# Recognition of a DUF2132 domain-containing protein by a nanobody

Target, a DUF2132 domain-containing protein or one domain of it: MPEFRSKDPLHGVTLERILVELVEFYGWEELARRVNVRVFQHDPTVPSGLKFLRKTPWAREKVEQLYRHMLREHPR

Starting binder, a nanobody (VHH): QVQLVESGGGLVQAGDSLRLSCAASGLTFSTYAMGWFRQAPGREREFVASITSSGFTRYGTDSVKGRFAISRDNAKNTMYLQMNSLKPEDTAVYYCAARNLFSPSSNYQYWGQGTQVTVSS

In silico complex, binder last:
């Protein structure tokens, strides 16, 4: 197993799990401010957010970066 | 019915420590995010700390971060707040609260009745 992959916190983590955990941690209002996409601002749901993120690489990257930030700054 | 009951408050001197507990019943504790809030007389209720169902923690201000530590024990249906290096400005009624992890809102649905913490100089 590659050395750097053993430390990747996103290894094996689905985009759906990432979104659910971010929503639990921040709530939709703060999540919307940090990622700033309309799907998170107006009647947001995990299914609608996930659909948007799968089609929108720049937004997906921001969500993944925010998740890495959460894990680094707010450890269990 | 859902009940959240805080305990562990009291009168202490500046620099002392206290540990607050929040015992939960009537809900599936392991699926709820939990939080601590406080309210001093004449002030708005303020966020102190939260812990997700998975154990990720968040703190309201930099002065709380580093002095307070939130934790949970899902086997005991209990959340804790360890408060160290207490200051007179920490004097408040402390409330525990629970939020369903699938809620689309940041609002907490269930609240305890509070426990008084008083820090004298």
């Amino acid at each position: 197993m590659p050395e750097f992959r053993s430390k990747d916190p996103l290894h094996g983590v689905t985009l759906e799990r990432i979104l659910v955990e971010l929503v639990e941690f921040y709530g939709w209002e703060e999540l919307a401010r940090r990622v700033n996409v309309r799907v998170f601002q107006h009647d947001p749901t995990v299914p609608s957010g996930l659909k948007f993120l799968r089609k929108t690489p720049w937004a997906r990257e921001k969500v993944e970066q925010l998740y890495r930030h959460m894990l680094r700054e707010h450890p269990r | 019915q859902v009940q959240l009951v805080e305990s562990g408050g009291g009168l202490v001197q500046a620099g002392d420590s206290l540990r607050l507990s929040c015992a939960a019943s009537g809900l599936t504790f392991s699926t709820y995010a939990m939080g601590w809030f406080r309210q001093a007389p004449g002030r708005e209720r303020e966020f102190v700390a939260s812990i997700t169902s998975s154990g990720f923690t968040r703190y309201g201000t930099d002065s709380v971060k580093g002095r307070f530590a939130i934790s949970r024990d899902n086997a005991k249906n209990t959340m804790y707040l360890q408060m160290n290096s207490l200051k007179p400005e920490d004097t408040a009624v402390y409330y525990c609260a629970a939020r369903n992890l699938f809620s689309p809102s940041s609002n907490y649905q269930y609240w305890g009745q509070g426990t008084q913490v008083t820090v004298s100089s």

The site was a largely helical surface of the target. It combined acidic residues (E21, E24, E29, E30) with nonpolar and aromatic ones (V20, V23, F25, Y26, V46, M70), and was bordered by the C-terminal tail, H74 to R76.

All structures and binding outcomes described here were computed predictions, not measurements. Residues are numbered sequentially along each chain, without an antibody numbering scheme. Every edit was made in the binder, and each variant was compared with the template, the best design up to that point.

## 1. F56R

Arginine replaced F56 in CDR2. The starting design had no reliable placement on the target, so the phenylalanine had no assignable contacts. Predicted binding was improved, and the variant became the template.

R56 formed a salt bridge with target E21, lay against F25, M70 and R76, and hydrogen-bonded to the H74 backbone. A long aliphatic stem with a polar tip probably suited this mixed surface, despite the nearby positive charge of target R76.

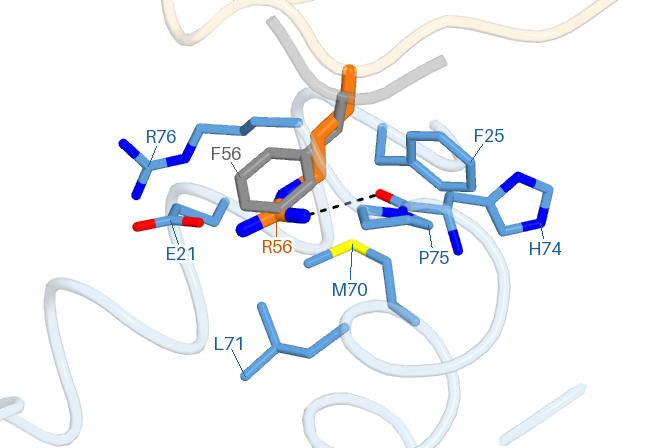
F56R, with the old side chain gray, the new one orange, and target residues including E21, F25, M70 and H74 blue. The close-ups each come from a single predicted structure, whose polar contacts are dashed; the description keeps to bonds found in a majority of the models.

## 2. T57P

The neighbouring T57, which only grazed target F25 and H74, became proline. The result was a predicted gain, and the edit was kept. P57 lightly touched those residues plus target P75 and R76, while binder P104 gained contact with target P44. Proline restricts the backbone and may have steadied CDR2.

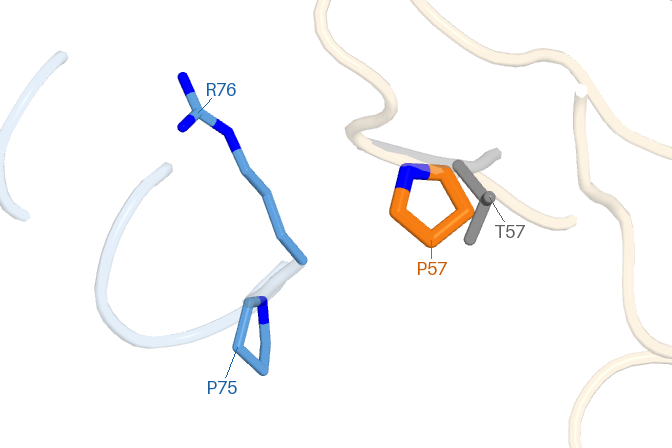
T57P beside target P75 and R76.

## 3. A33H

Histidine replaced A33 in CDR1, a residue in marginal contact with target E24. A large predicted loss followed, and the template stood. No dependable pose emerged. The ring may have been hard to accommodate among otherwise unchanged neighbours.

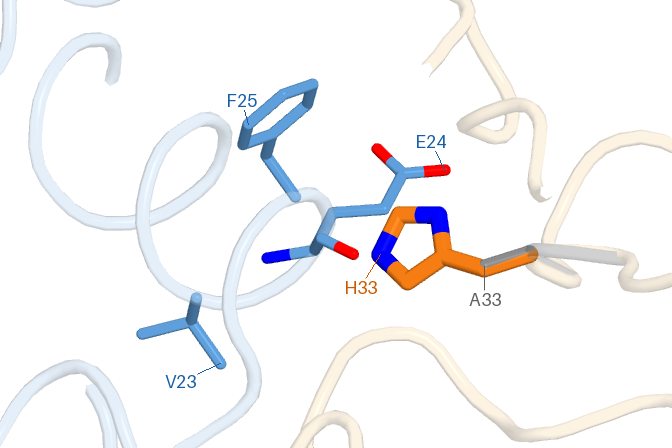
A33H overlaid on the template's pose, near target V23, E24 and F25.

## 4. S53K

Binder S53, which hydrogen-bonded to target E24 through both backbone and side chain, became lysine. Predicted binding was greatly reduced, so serine stayed. The variant could not be placed with confidence, perhaps because nothing in this setting made up for the serine's hydrogen bonds.

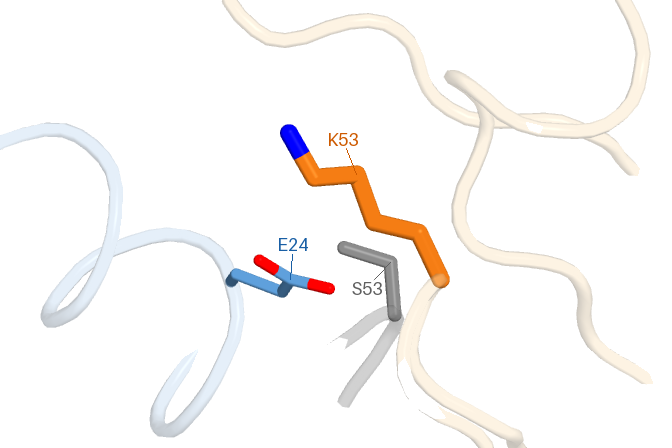
S53K next to target E24.

## 5. S54R, N100E and L101I

Three edits were combined. Beforehand, binder S54 brushed target E24 and R76, binder N100 had no stable contact, and binder L101 rested on target E24. The set gave a predicted gain and was carried forward.

R54 formed a salt bridge with target E21, although close to the like-charged R17 and R76. In CDR3, E100 found no steady partner, I101 stayed on target E24, and F102 gained packing against target V20. The salt bridge and added packing may both have helped, but no edit was isolated.

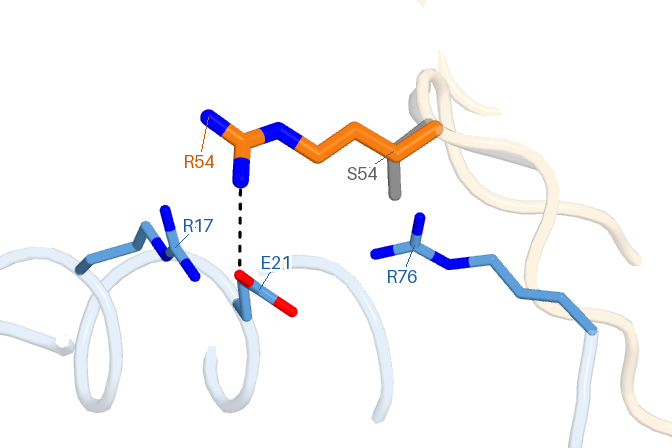
S54R among target R17, E21 and R76.

## 6. R58Y

Tyrosine replaced R58, which lay across target F25 and Y26 and paired with E30, near the positive R34. The predicted loss was large, and arginine was retained. No credible pose remained. Tyrosine can pack against aromatic rings but cannot form a salt bridge, which suggests that the pairing with target E30 mattered.

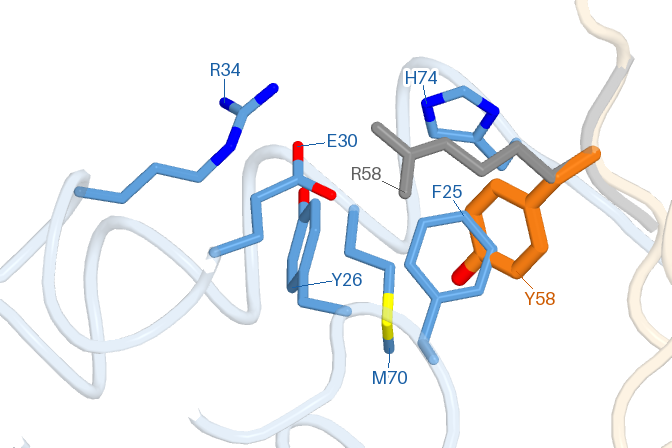
R58Y overlaid on the template's pose, with target F25, Y26, E30 and R34.

## 7. A33Y, P57S and S106T

All three original residues touched the target only lightly: A33 at target E24, P57 at target F25 and the tail, and S106 at target G27 to E29. Predicted binding was sharply reduced, and the set was discarded. The binder had no reliable placement. Bulk at position 33 or a looser CDR2 could have contributed, but the effects were inseparable.

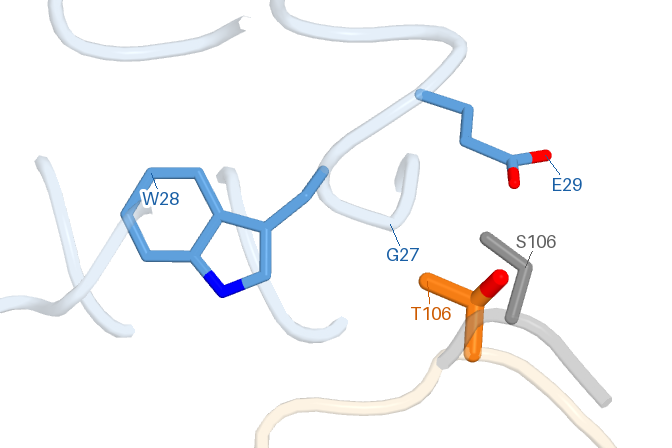
S106T overlaid on the template's pose, beside target G27, W28 and E29.

## 8. P57T

P57, which skimmed target F25 and the tail, reverted to threonine. This brought a predicted loss, and proline stayed. T57 no longer reached target R76, although binder S106 gained a hydrogen bond to the target E29 backbone. As in variant 2, proline's rigidity was a plausible advantage.

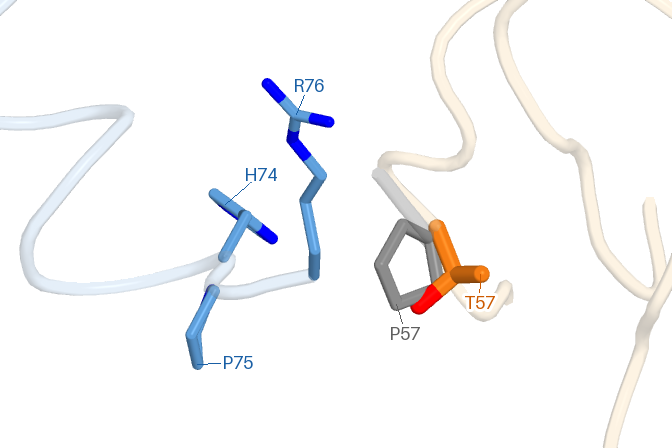
P57T near target H74, P75 and R76.

## 9. S106N

Asparagine replaced S106 in CDR3, which had barely reached target G27, W28 and E29. Predicted binding was improved, and the edit entered the template.

N106 hydrogen-bonded to the target backbone at Y26, W28 and E29 and packed against G27 and E29. Its own backbone also bonded to target E29. The longer amide side chain, both donor and acceptor, apparently engaged main-chain groups that serine could not span.

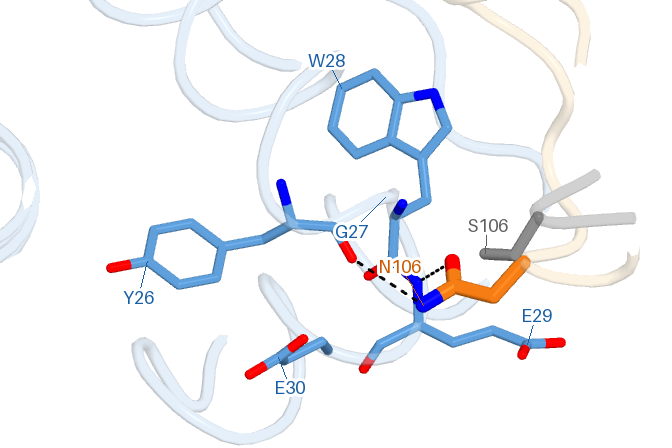
S106N alongside the target segment Y26 to E30.

## 10. R56F, P57T and I101V

Two reversions accompanied a shortening of I101, which sat against target E24. Binder R56 had packed against target F25, M70, H74 and R76 and bonded to the H74 backbone, while binder P57 made only glancing contacts. A large predicted loss left the template in place.

F56 contacted target F25, M70, L71 and R76 without the hydrogen bond. V101 still met target E24, but binder R58 lost its packing on target Y26. Variants 1 and 8 suggest that both reversions contributed; valine's share was unknown.

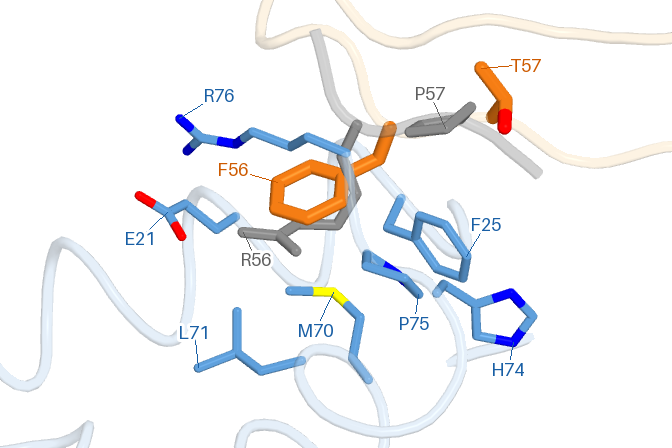
R56F and P57T with target F25, M70, L71 and H74 to R76.

## 11. A33H

Histidine was tried at position 33 in the updated template, where alanine still grazed target E24. Predicted binding was again greatly reduced, and the edit was dropped. With no trustworthy pose, the edits accepted since variant 3 had evidently not made this change tolerable by itself.

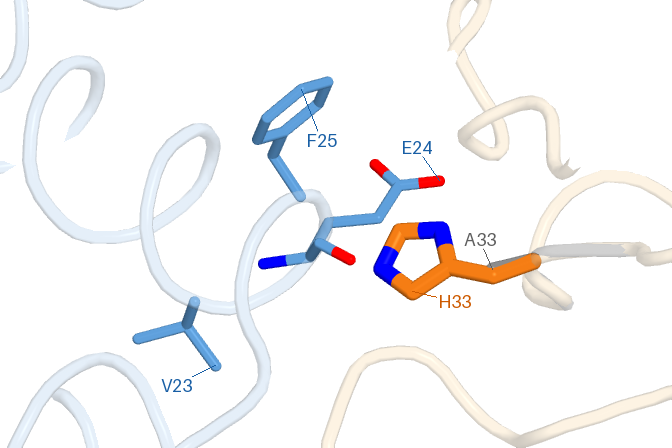
A33H superimposed on the template's pose, with target V23 to F25.

## 12. R56P

Proline replaced R56, which spanned target F25, M70 and the tail. The variant showed a large predicted loss and was set aside.

P56 retained packing only on target F25 and H74. Binder T52 lost its packing on target F25, and binder S53 lost both bonds to target E24, although binder F102 gained contact with target V23 and E24. Proline probably both shortened the reach and distorted the loop.

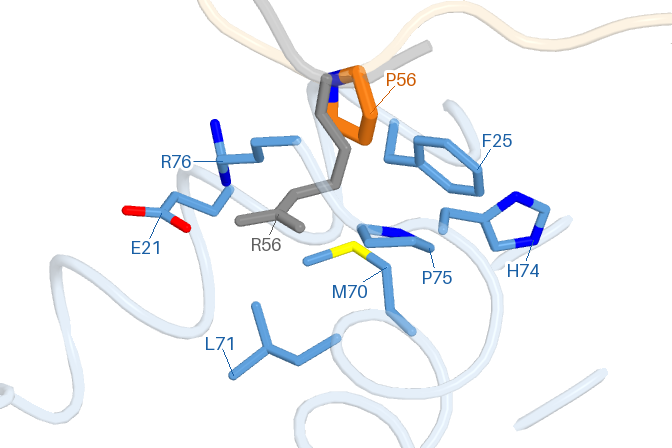
R56P facing target F25, M70, H74 and R76.

## 13. I101G

Glycine removed the I101 side chain that rested on target E24. Predicted binding was reduced, so isoleucine remained. G101 scarcely touched that glutamate. Lost packing and a more flexible CDR3 were both plausible costs.

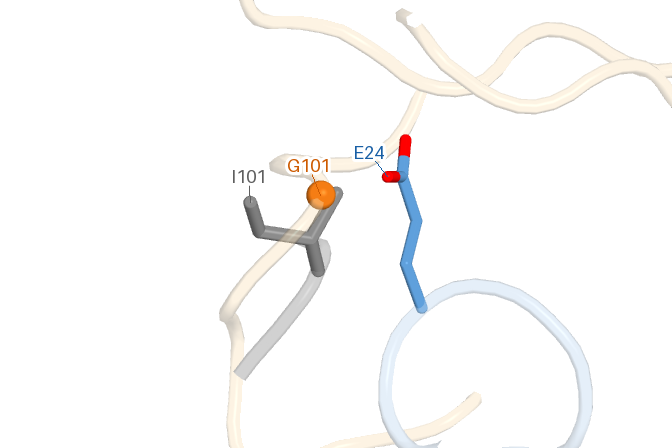
I101G beside target E24.

## 14. A33L, R54F and R56N

Leucine replaced A33, at the edge of target E24, and two arginines were exchanged. R54 had leaned on target E21 and bonded through its backbone to target R76; R56 had engaged target F25, M70 and the tail. The outcome was a large predicted loss, and nothing was kept. No pose was convincing. Removing two positive charges beside an acidic helix may have hurt, though no single cause could be assigned.

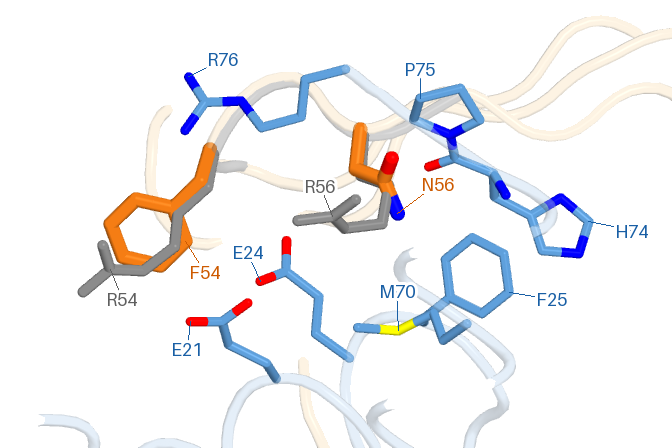
R56N and R54F overlaid on the template's pose, near target E21, E24, F25 and R76.

## 15. T52I, G55A and I101Y

Three residues were enlarged. T52 had packed against target E24 and F25, G55 had brushed target R76, and I101 had contacted target E24. Predicted binding was strongly reduced, and the template stood. Crowding around target E24 was one possibility, but there was no reliable pose to confirm it.

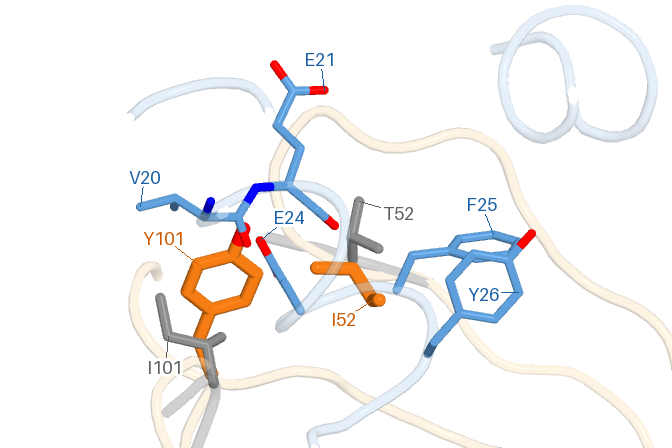
I101Y and T52I overlaid on the template's pose, around target V20, E21, E24 and F25.

## 16. R56F, P57A and P104G

This variant exchanged R56, with its packing and its bond to target H74, and two prolines: P57, lightly touching the target's tail, and P104, lying on target P44. It suffered a large predicted loss and was rejected. The complex could not be modelled confidently, possibly because two loosened loops compounded the removal of arginine.

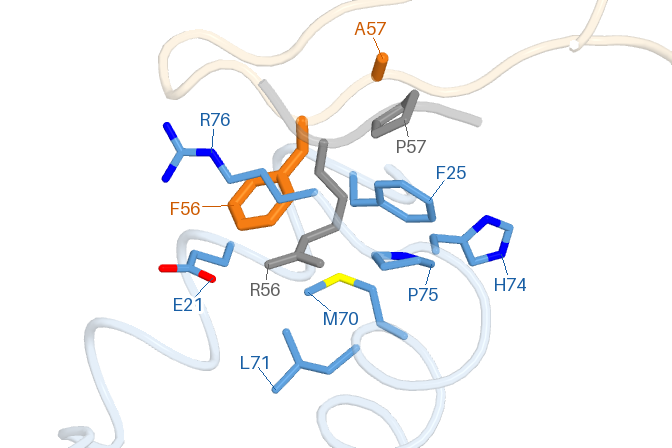
R56F and P57A near target F25, M70 and H74 to R76.

## 17. R56Y

Tyrosine took the place of R56 against target F25, M70, H74 and R76. There was a predicted loss, and arginine stayed.

Y56 packed against target F25, M70, L71 and R76 but made no bond to H74. In CDR3, P104 lost its packing on target P44, and N106 lost its bond to target Y26 and packing on G27. The ring seemed to replace only arginine's nonpolar role, and may have shifted the binder.

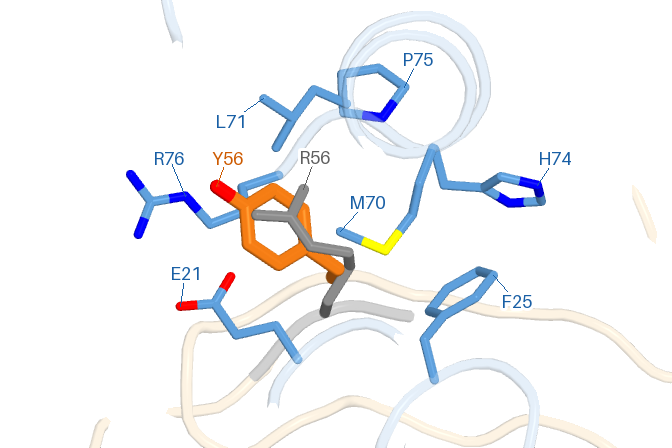
R56Y with target F25, M70, L71, H74 and R76.

## 18. A33H, S53K and N107K

One edit fell in each CDR. A33 had grazed target E24, S53 had hydrogen-bonded to it, and N107 had no steady target contact. Predicted binding was improved, and all three edits were adopted.

H33 lightly touched target E24 and F25, and K53 packed against target E24. Binder R54 gained packing on that glutamate and binder F102 on target V23, while binder R99 lost a bond to the target E24 backbone.

A33H and S53K had each caused large predicted losses alone. Together they may have allowed a rearrangement around target E24, or N107K may have acted indirectly. The contacts did not settle the question.

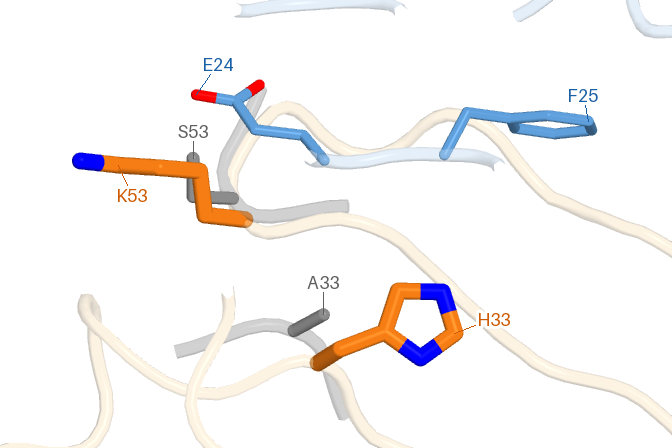
S53K and A33H beside target E24 and F25.

## 19. R56N

Asparagine replaced R56, which still contacted target F25, M70 and R76 and bonded to H74. Predicted binding was greatly reduced, and the edit was discarded. No secure pose was found. Asparagine can form hydrogen bonds but was probably too short to bridge this surface.

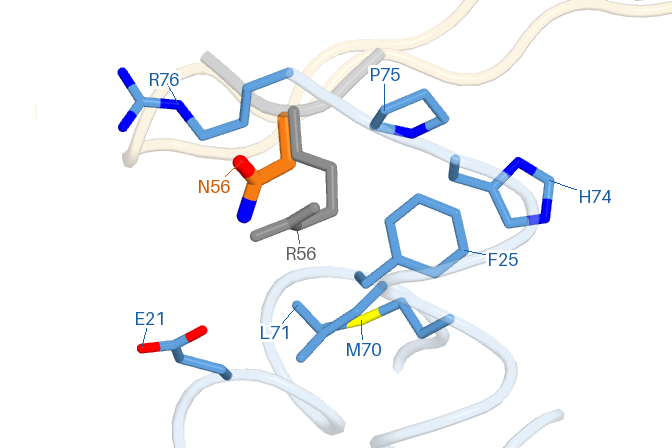
R56N overlaid on the template's pose, with target F25, M70, H74 and R76.

## The final design

Variant 18 was the best overall, with a confidently modelled interface and a large predicted gain over the start. It carried A33H, S53K, S54R, F56R, T57P, N100E, L101I, S106N and N107K.

Final sequence: QVQLVESGGGLVQAGDSLRLSCAASGLTFSTYHMGWFRQAPGREREFVASITKRGRPRYGTDSVKGRFAISRDNAKNTMYLQMNSLKPEDTAVYYCAAREIFSPSNKYQYWGQGTQVTVSS

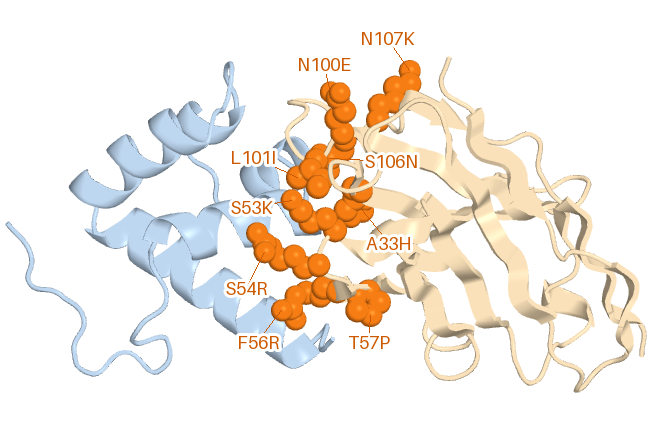
The final complex, with the target pale blue, the binder pale orange, and side chains that differ from the start as orange spheres.

## What the target wants from a binder

The predictions favored long, basic side chains in CDR2 that combined packing with polar bonds. Binder R56 covered target F25 and M70 while reaching the H74 backbone, and binder R58 covered target F25 and Y26 while pairing with E30. Between them, proline was preferred to threonine. Binder T52, K53, R54 and I101 surrounded target E24, with R54 supplying a salt bridge in the final model.

In CDR3, the predictions favored asparagine at 106, bonding to the target backbone between Y26 and E29. Nonpolar contacts completed the interface: binder F102 on target V20, V23 and V46, and binder P104 on target P44.

They disfavored aromatic residues, proline or asparagine at binder position 56, tyrosine at 58 and glycine at 101. Histidine at 33 and lysine at 53 were favored only together and alongside N107K, so their effects alone were a poor guide to their effect in combination.